The target is DUF2513 domain-containing protein.

Target sequence: MTIAGYIKQRFSYIGEMSDVGASDFALDFGFNADKEASTEDKKLIGTLIDGFIEKNILHPTSVDESGFSASWSVDSIKTHIKLLLKKYGIDLNEETAAIVGLSVIKDVSDIW

Starting antibody Fv: VH: EVTLKESGPALVKPTQTLTLTCTFSGFSLSSIVVQVGWIRQPPGKALEWLANIGPNDHKSYNPSLKNRLTISKDTSKNQVVLTMTNMDPVDTATYYCARVRFRIFDVWGQGTMVTVSS VL: DIQMTQSPSSLSASVGDRVTITCLASEDIDYKLAWYQQKPGKAPKLLIYAASNLQSGVPSRFSGSGSGTDYTLTISSLQPEDFATYYCQQGKTLPYTFGGGTKVEIK

Here is the predicted structure of the unmutated complex.
């Protein structure tokens, strides 16, 4: 299983990640996306993804490190989540979308 | 405070192997989100990316340098080492190491000038 | 490899002028573009990341814009300390590549 394949698998419980999104995630964090994932790789990536999902999707807090000077209004939180989902090509499942306050919307902005 | 500093020989003869060391502080390569990379700049010319090293020894190299490059790290010493074989006068440049985050070089060392001549 | 073409290669401008530097990628780089400033004898310094985001500590007169293959660095009111060479860099695909540079001279 490639690094990108493992990343897709680890994200699968919140939704479907695109192949391009998984590759971008790997490259952003310094992994070779097409290389076979070692046991050490899976352990490190698993910890990284669990923390990323928890801190950035499920329970986002004040964002000081990415140049966002956001007030923590509900709309600012939702915009931040939508940008991350778009960046990595993640299409949330209905359960996760409801949990984070992103209901299923029939316009194109949440599908792409 | 994040700093990086390059060290190595200022003068190398053609065909010799160059070994450069990047010593850094204010961050750790045991952090899963941090890489160190090498970039060179010939006098008066543009920057050229050489190599990155990331978590679990994941490495990437500029393919134009055709297996001349080897990058390694010593996490306990906060060091990254670049080795470049078969040096030629066209390899004369300032060599920089830099912290890599999200595929950008956000903090650079001051650079070390390496001259390749007989 | 993605080639990055900067223009102009050099320019001269007066203090207070609006300066625009362009960077053309040989293929779509999806906003994965950074701008660096390099002063003589110094290492490059990151100015802009992800095409339009200002790095912490960089003056607000610097801004970045663009999409696809076409990107622009703008200095809204040129200052004497902005004398430098500016480079773009794509982060979309390996190998990471830099533009040829734009030298900005202050009259």
């Amino acid at each position: 299983m490639t690094i990108a394949g493992y990343i897709k698998q680890r994200f699968s419980y919140i939704g479907e990640m695109s192949d391009v999104g998984a590759s971008d995630f790997a490259l952003d964090f310094g992994f070779n996306a097409d290389k076979e994932a070692s046991t050490e790789d899976k352990k490190l990536i698993g910890t990284l993804i669990d923390g990323f999902i928890e801190k950035n999707i499920l329970h986002p807090t004040s964002v000081d490190e990415s140049g966002f000077s956001a007030s923590w209004s509900v709309d600012s939180i939702k915009t931040h989540i939508k940008l991350l989902l778009k960046k990595y090509g993640i299409d949330l499942n209905e359960e996760t979308a409801a949990i984070v306050g992103l209901s299923v919307i029939k316009d194109v902005s949440d599908i792409w | 405070e994040v700093t990086l500093k390059e060290s190595g020989p200022a003068l190398v003869k053609p065909t010799q192997t160059l070994t450069l060391t990047c010593t850094f502080s204010g961050f750790s390569l045991s952090s899963i989100v941090v890489q160190v990379g090498w970039i060179r700049q010939p006098p008066g010319k543009a920057l050229e990316w050489l190599a990155n090293i990331g978590p679990n020894d994941h490495k990437s190299y500029n393919p134009s340098l055709k297996n001349r490059l080897t990058i390694s790290k010593d996490t306990s010493k906060n060091q990254v080492v670049l080795t470049m074989t078969n040096m030629d006068p066209v390899d004369t440049a300032t060599y920089y190491c830099a912290r890599v985050r999200f595929r950008i070089f956000d903090v650079w060392g001051q650079g070390t000038m390496v001259t390749v001549s007989s | 490899d993605i080639q990055m073409t900067q223009s102009p290669s050099s320019l001269s401008a007066s203090v207070g002028d609006r300066v625009t530097i362009t960077c053309l990628a040989s293929e779509d780089i999806d906003y994965k573009l950074a701008w660096y400033q390099q002063k003589p004898g110094k290492a490059p310094k990151l100015l802009i990341y992800a095409a339009s985001n200002l790095q912490s500590g960089v003056p607000s007169r610097f801004s970045g814009s663009g999409s696809g293959t076409d990107y622009t660095l703008t200095i809204s009111s040129l200052q004497p300390e902005d004398f430098a060479t500016y480079y773009c860099q794509q982060g979309k695909t390996l190998p990471y590549t830099f533009g040829g540079g734009t030298k900005v001279e202050i009259k």

All the structures and binding effects described here are predicted by computation, and none has been measured.

The first mutant is VL Lys32Ser in CDR-L1 (numbering each chain sequentially), and its predicted binding is much weaker than that of the starting design, which serves as the reference. The lysine forms a salt bridge with the target's Asp24. Serine is short and uncharged, so losing that pairing is the likely cause. The model cannot place this mutant reliably on the target, which leaves no new contacts to inspect.

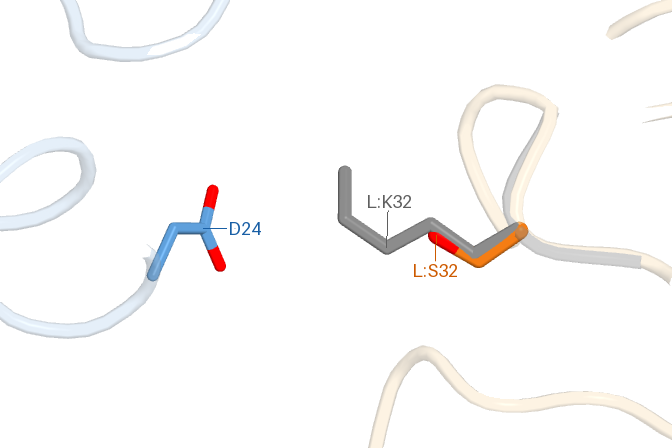
VL Lys32Ser beside the target's Asp24, with the old side chain in gray, the new one in orange and the target residue in blue. Dashes in these pictures mark polar contacts in a single prediction; the text counts only contacts that most of the models share.

Next, VH Pro55Ser in CDR-H2 is paired with VL Tyr49Ser in the framework, and the pair comes out far behind in the prediction. The proline rests against Gly30 and Phe31 in a target loop, while the tyrosine only grazes the target's Ser66. No dependable complex emerges for the mutant. Serine may give up both the nonpolar surface and the backbone rigidity of proline, but the framework replacement could also contribute.

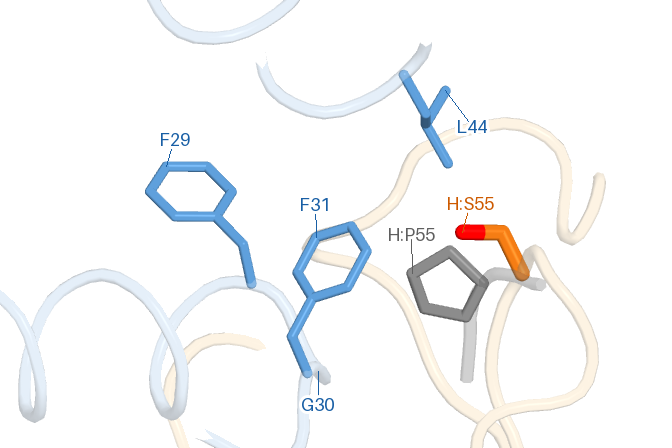
VH Pro55Ser with the target's Phe29, Gly30, Phe31 and Leu44.

VH Pro55Phe with VL Tyr49Glu is also far less likely to bind, by the model, and its placement is uncertain. Phenylalanine is nonpolar but may be too bulky for the spot where proline meets the target's Gly30 and Phe31. Glutamate, meanwhile, adds negative charge to a binder facing an acidic site. Either replacement could be responsible, and neither is kept.

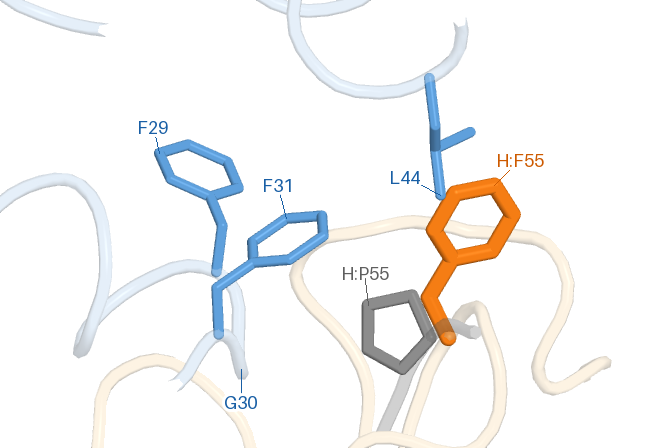
VH Pro55Phe near Phe29, Gly30, Phe31 and Leu44 of the target.

With VH Arg103Lys in CDR-H3, predicted affinity decreases sharply. The arginine lies along a target helix, against Asp24, Leu27 and Asp28, and forms salt bridges with both aspartates. Lysine keeps the charge, yet the model finds no convincing way to dock it. This suggests that charge alone is not enough: arginine's broad, flat guanidinium group can span two carboxylates more readily than lysine's single amine.

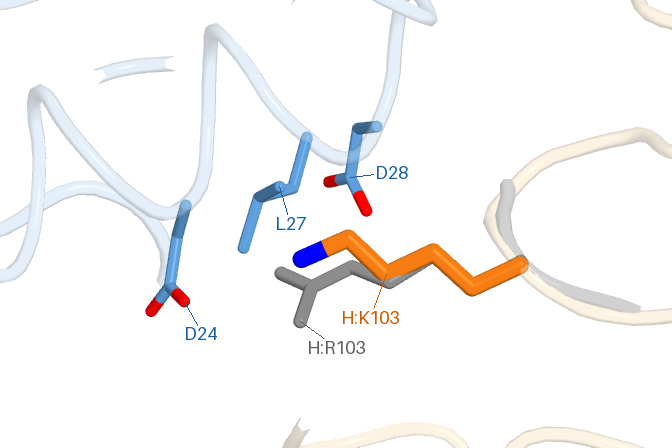
VH Arg103Lys alongside the target's Asp24, Leu27 and Asp28.

Combining VH Val33Ile in CDR-H1 with VH His58Asp in CDR-H2 is computed to be strongly unfavorable. The valine contacts the target's Phe29. The histidine nestles among the target's Ile3, Phe31 and Asp41, with hydrogen bonds to Asp41 and the backbone of Asn32. An aspartate here would remove the ring and put a negative charge beside Asp41. That is a plausible cause, though there is no trustworthy structure to check and the isoleucine's effect is not separated out.

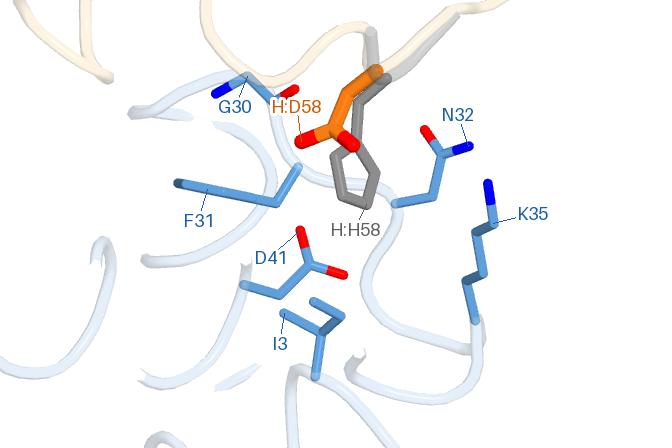
VH His58Asp among the target's Ile3, Phe31, Asn32, Lys35 and Asp41.

VH Gly54Ala, in CDR-H2, falls far behind the reference in the prediction. The glycine makes only glancing contact with the target's Gly30, and the mutant has no clear binding position, so the contacts do not explain the loss. There may be no room for a methyl group, or the loop may need a backbone conformation that glycine adopts more easily.

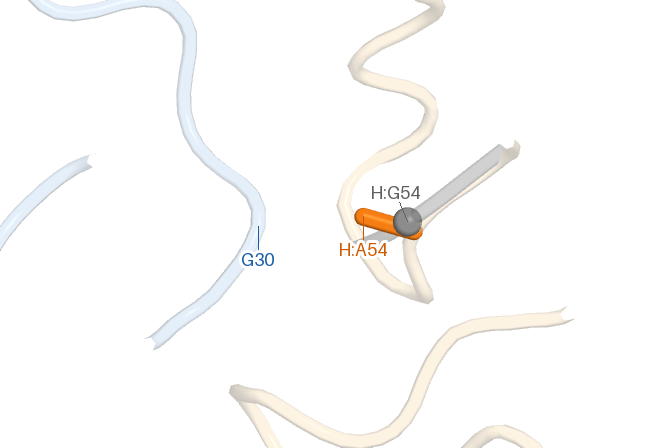
VH Gly54Ala next to the target's Gly30.

For VH His58Tyr together with VL Tyr49His, predicted binding is much weaker, and the model does not settle on a complex. Tyrosine keeps an aromatic ring at VH 58, but it is larger and lacks the ring nitrogens that suit histidine to hydrogen bonding with the target's Asn32 and Asp41. Aromatic character alone may therefore be insufficient. The VL replacement clouds that reading, even though the original tyrosine only brushes the target.

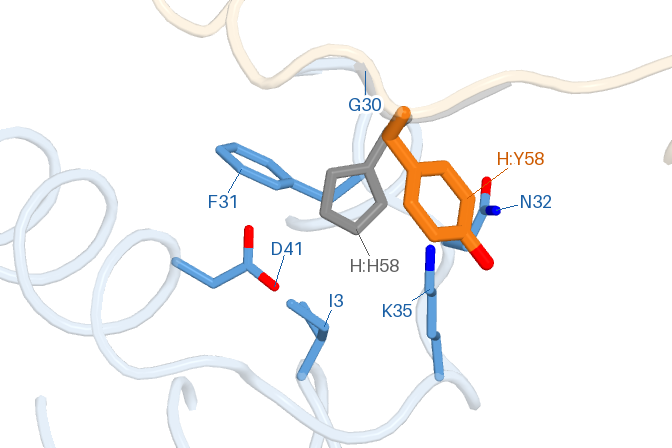
VH His58Tyr with Ile3, Phe31, Asn32, Lys35 and Asp41 of the target.

The neighboring CDR-H2 replacements VH Pro55Arg and VH Asn56Met make the Fv much less likely to bind, by the model. In the reference, the asparagine leans on the target's Glu40 and hydrogen bonds to its backbone and to Asp41. Methionine has no equivalent polar group, and arginine puts a long, flexible chain where the compact proline meets the target loop. With no reliable structure and two replacements at once, the loss cannot be assigned to either.

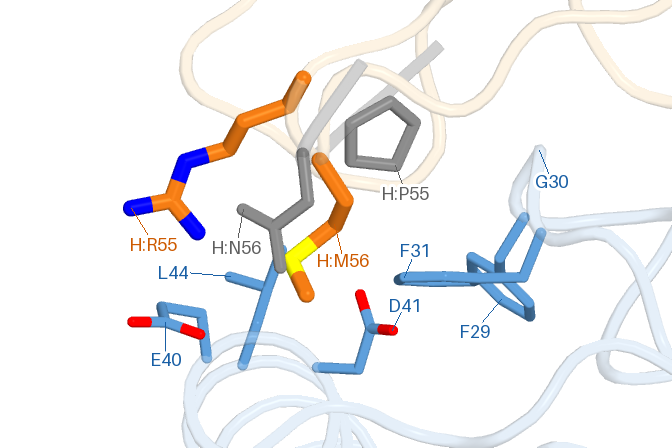
VH Pro55Arg and VH Asn56Met near the target's Gly30, Phe31, Glu40 and Asp41.

Back in CDR-L1, VL Lys32Asn brings a large decrease in predicted affinity, and no well-defined complex. Asparagine can form hydrogen bonds, but it has neither the reach nor the charge for a salt bridge with the target's Asp24. Taken with the serine result, this suggests that being polar is not enough here.

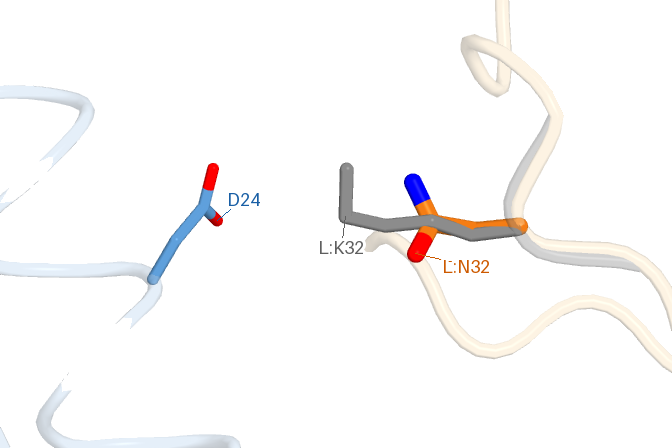
VL Lys32Asn beside the target's Asp24.

VH Gln35Leu, in CDR-H1, is computed to be highly unfavorable, so the starting design is still the reference. The glutamine sits against the target's Gly30, where the surface on offer is essentially backbone. A branched, wholly nonpolar leucine may fit poorly against those polar groups, although the mutant's placement is too uncertain to confirm it.

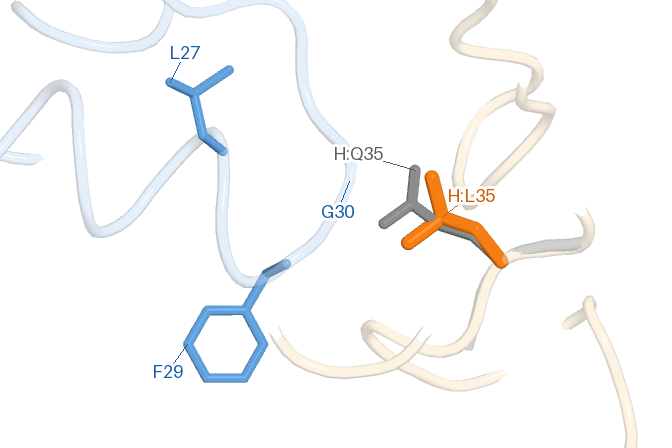
VH Gln35Leu with the target's Leu27, Phe29 and Gly30.

VH Lys59His, in CDR-H2, comes out far ahead in the prediction and becomes the new reference. Both lysine and histidine hydrogen bond to the target's Asn32 through their own backbone, so that contact is unchanged. The difference appears next door, where VH His58 gains a further hydrogen bond to Asn32. The benefit may thus be indirect, with the new side chain helping the loop to present its neighbor, though that bond may not account for the whole gain.

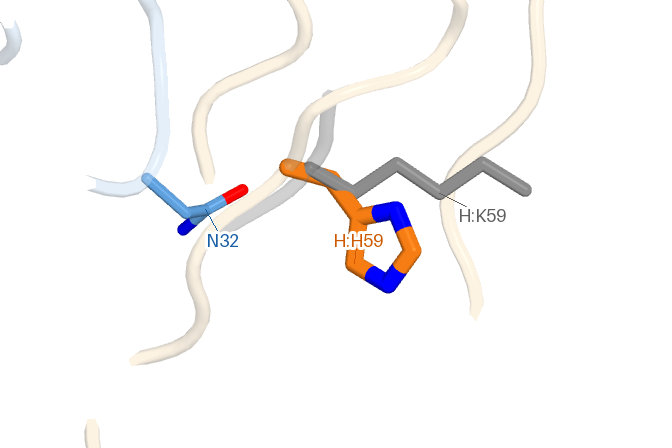
VH Lys59His next to the target's Asn32.

On this background, VH Gly54Lys gives much weaker predicted binding. A long, charged side chain replaces a glycine that only skims the target's Gly30, and the model can no longer position the Fv with confidence. Since alanine also fares badly, the simplest inference is that this position has little tolerance for a side chain, whether through crowding or backbone strain.

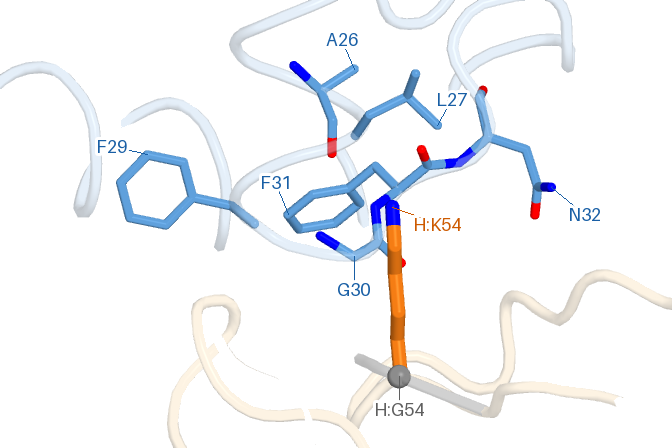
VH Gly54Lys near the target's Ala26, Leu27, Phe29, Gly30, Phe31 and Asn32.

When VH Ile32Leu in CDR-H1 is combined with VL Lys32Glu, predicted affinity decreases steeply. In the reference, the isoleucine contacts a hydrophobic patch formed by the target's Phe31, Leu44 and Leu48, while the VL lysine now makes only marginal contact with the target's Asp24. Even so, glutamate would bring like charges near each other, and both earlier replacements of this lysine are unfavorable in the model. That makes glutamate the stronger suspect, but no credible complex is available and leucine's different shape may also matter.

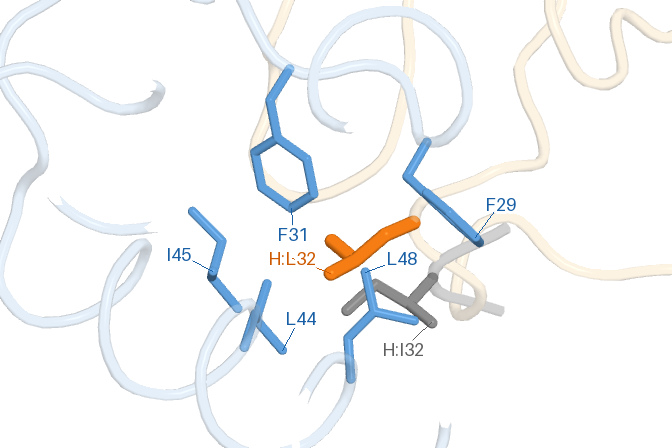
VH Ile32Leu with the target's Phe29, Phe31, Leu44, Ile45 and Leu48.

VH Gln35Thr leaves predicted binding about the same, and the reference keeps its glutamine. The shorter threonine makes only light contact with the target's Phe29 and Gly30, where glutamine sits firmly against Gly30. Elsewhere, VH Arg103 loses its packing against the target's Asp24 and a hydrogen bond to that residue's backbone, with no evident net cost. Set beside the leucine result, this suggests that VH 35 can accept a smaller polar residue more easily than a bulky nonpolar one.

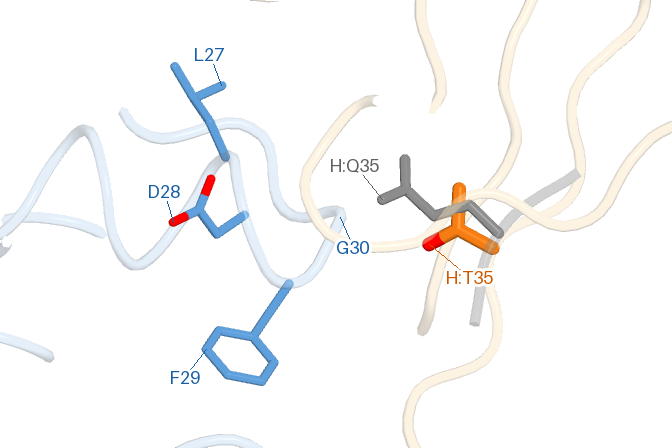
VH Gln35Thr alongside the target's Leu27, Asp28, Phe29 and Gly30.

With VH Ile32Ser and VH Val33Tyr together in CDR-H1, predicted binding is stronger, and both replacements are carried forward. Serine gives up most of the isoleucine's hydrophobic contact, retaining just a light touch on the target's Leu44. The tyrosine takes over much of that patch: where valine meets the target's Phe29, the larger residue lies against Leu44 and Leu48 and hydrogen bonds to the backbone of Leu44. VH Arg103 again loses its packing against the target's Asp24. The small serine may make room for the ring, but neither replacement is tested alone, so the gain belongs to the pair.

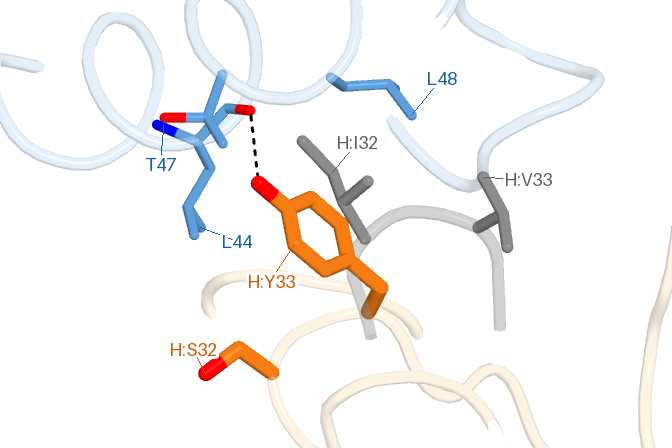
VH Ile32Ser and VH Val33Tyr with the target's Leu44, Thr47 and Leu48.

The best design overall carries VH Ile32Ser, Val33Tyr and Lys59His, with VL unchanged. By the model, it is far more likely to bind than the starting Fv, and its interface is predicted with confidence.

Final design: VH: EVTLKESGPALVKPTQTLTLTCTFSGFSLSSSYVQVGWIRQPPGKALEWLANIGPNDHHSYNPSLKNRLTISKDTSKNQVVLTMTNMDPVDTATYYCARVRFRIFDVWGQGTMVTVSS VL: DIQMTQSPSSLSASVGDRVTITCLASEDIDYKLAWYQQKPGKAPKLLIYAASNLQSGVPSRFSGSGSGTDYTLTISSLQPEDFATYYCQQGKTLPYTFGGGTKVEIK

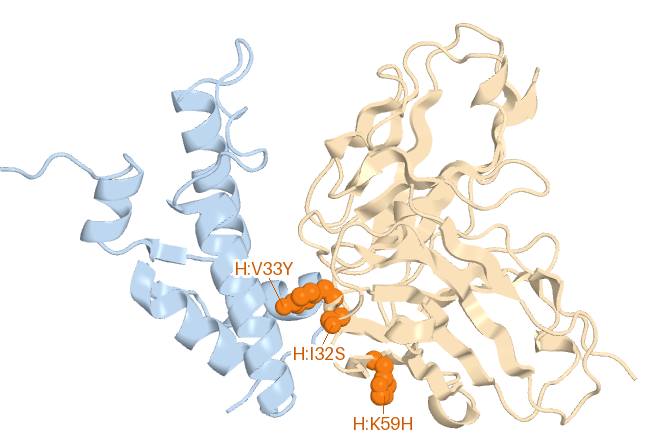
The whole final complex, with the target in pale blue, the binder in pale orange and the side chains that differ from the start as orange spheres.

For this target, the predictions favor a binder that fits closely around the loop from Gly30 to Asn32 and engages the helices on either side, mostly through VH. In CDR-H2, VH His58 combines ring packing with hydrogen bonds to the target's Asn32 and Asp41, and histidine is preferred to lysine beside it at VH 59. VH Asn56 supplies a polar group for the target's Ser38 and Asp41, while the compact VH Gly54 and Pro55 lie next to the target loop.

The acidic helix bearing the target's Asp24 and Asp28 is best served, in the model, by arginine at VH 103 and lysine at VL 32, with the aromatic VH Phe102 against the target's Asp28 and Phe29. The target's hydrophobic Leu44 and Leu48 suit tyrosine at VH 33 paired with serine at VH 32, and VH 35 accepts a polar glutamine or threonine.

The predictions argue most directly against adding a side chain at VH 54, substituting lysine at VH 103, placing leucine at VH 35 or removing the positive charge at VL 32. Replacing VH Pro55, Asn56 or His58, or VL Tyr49, also looks risky, although that evidence comes entirely from double mutants.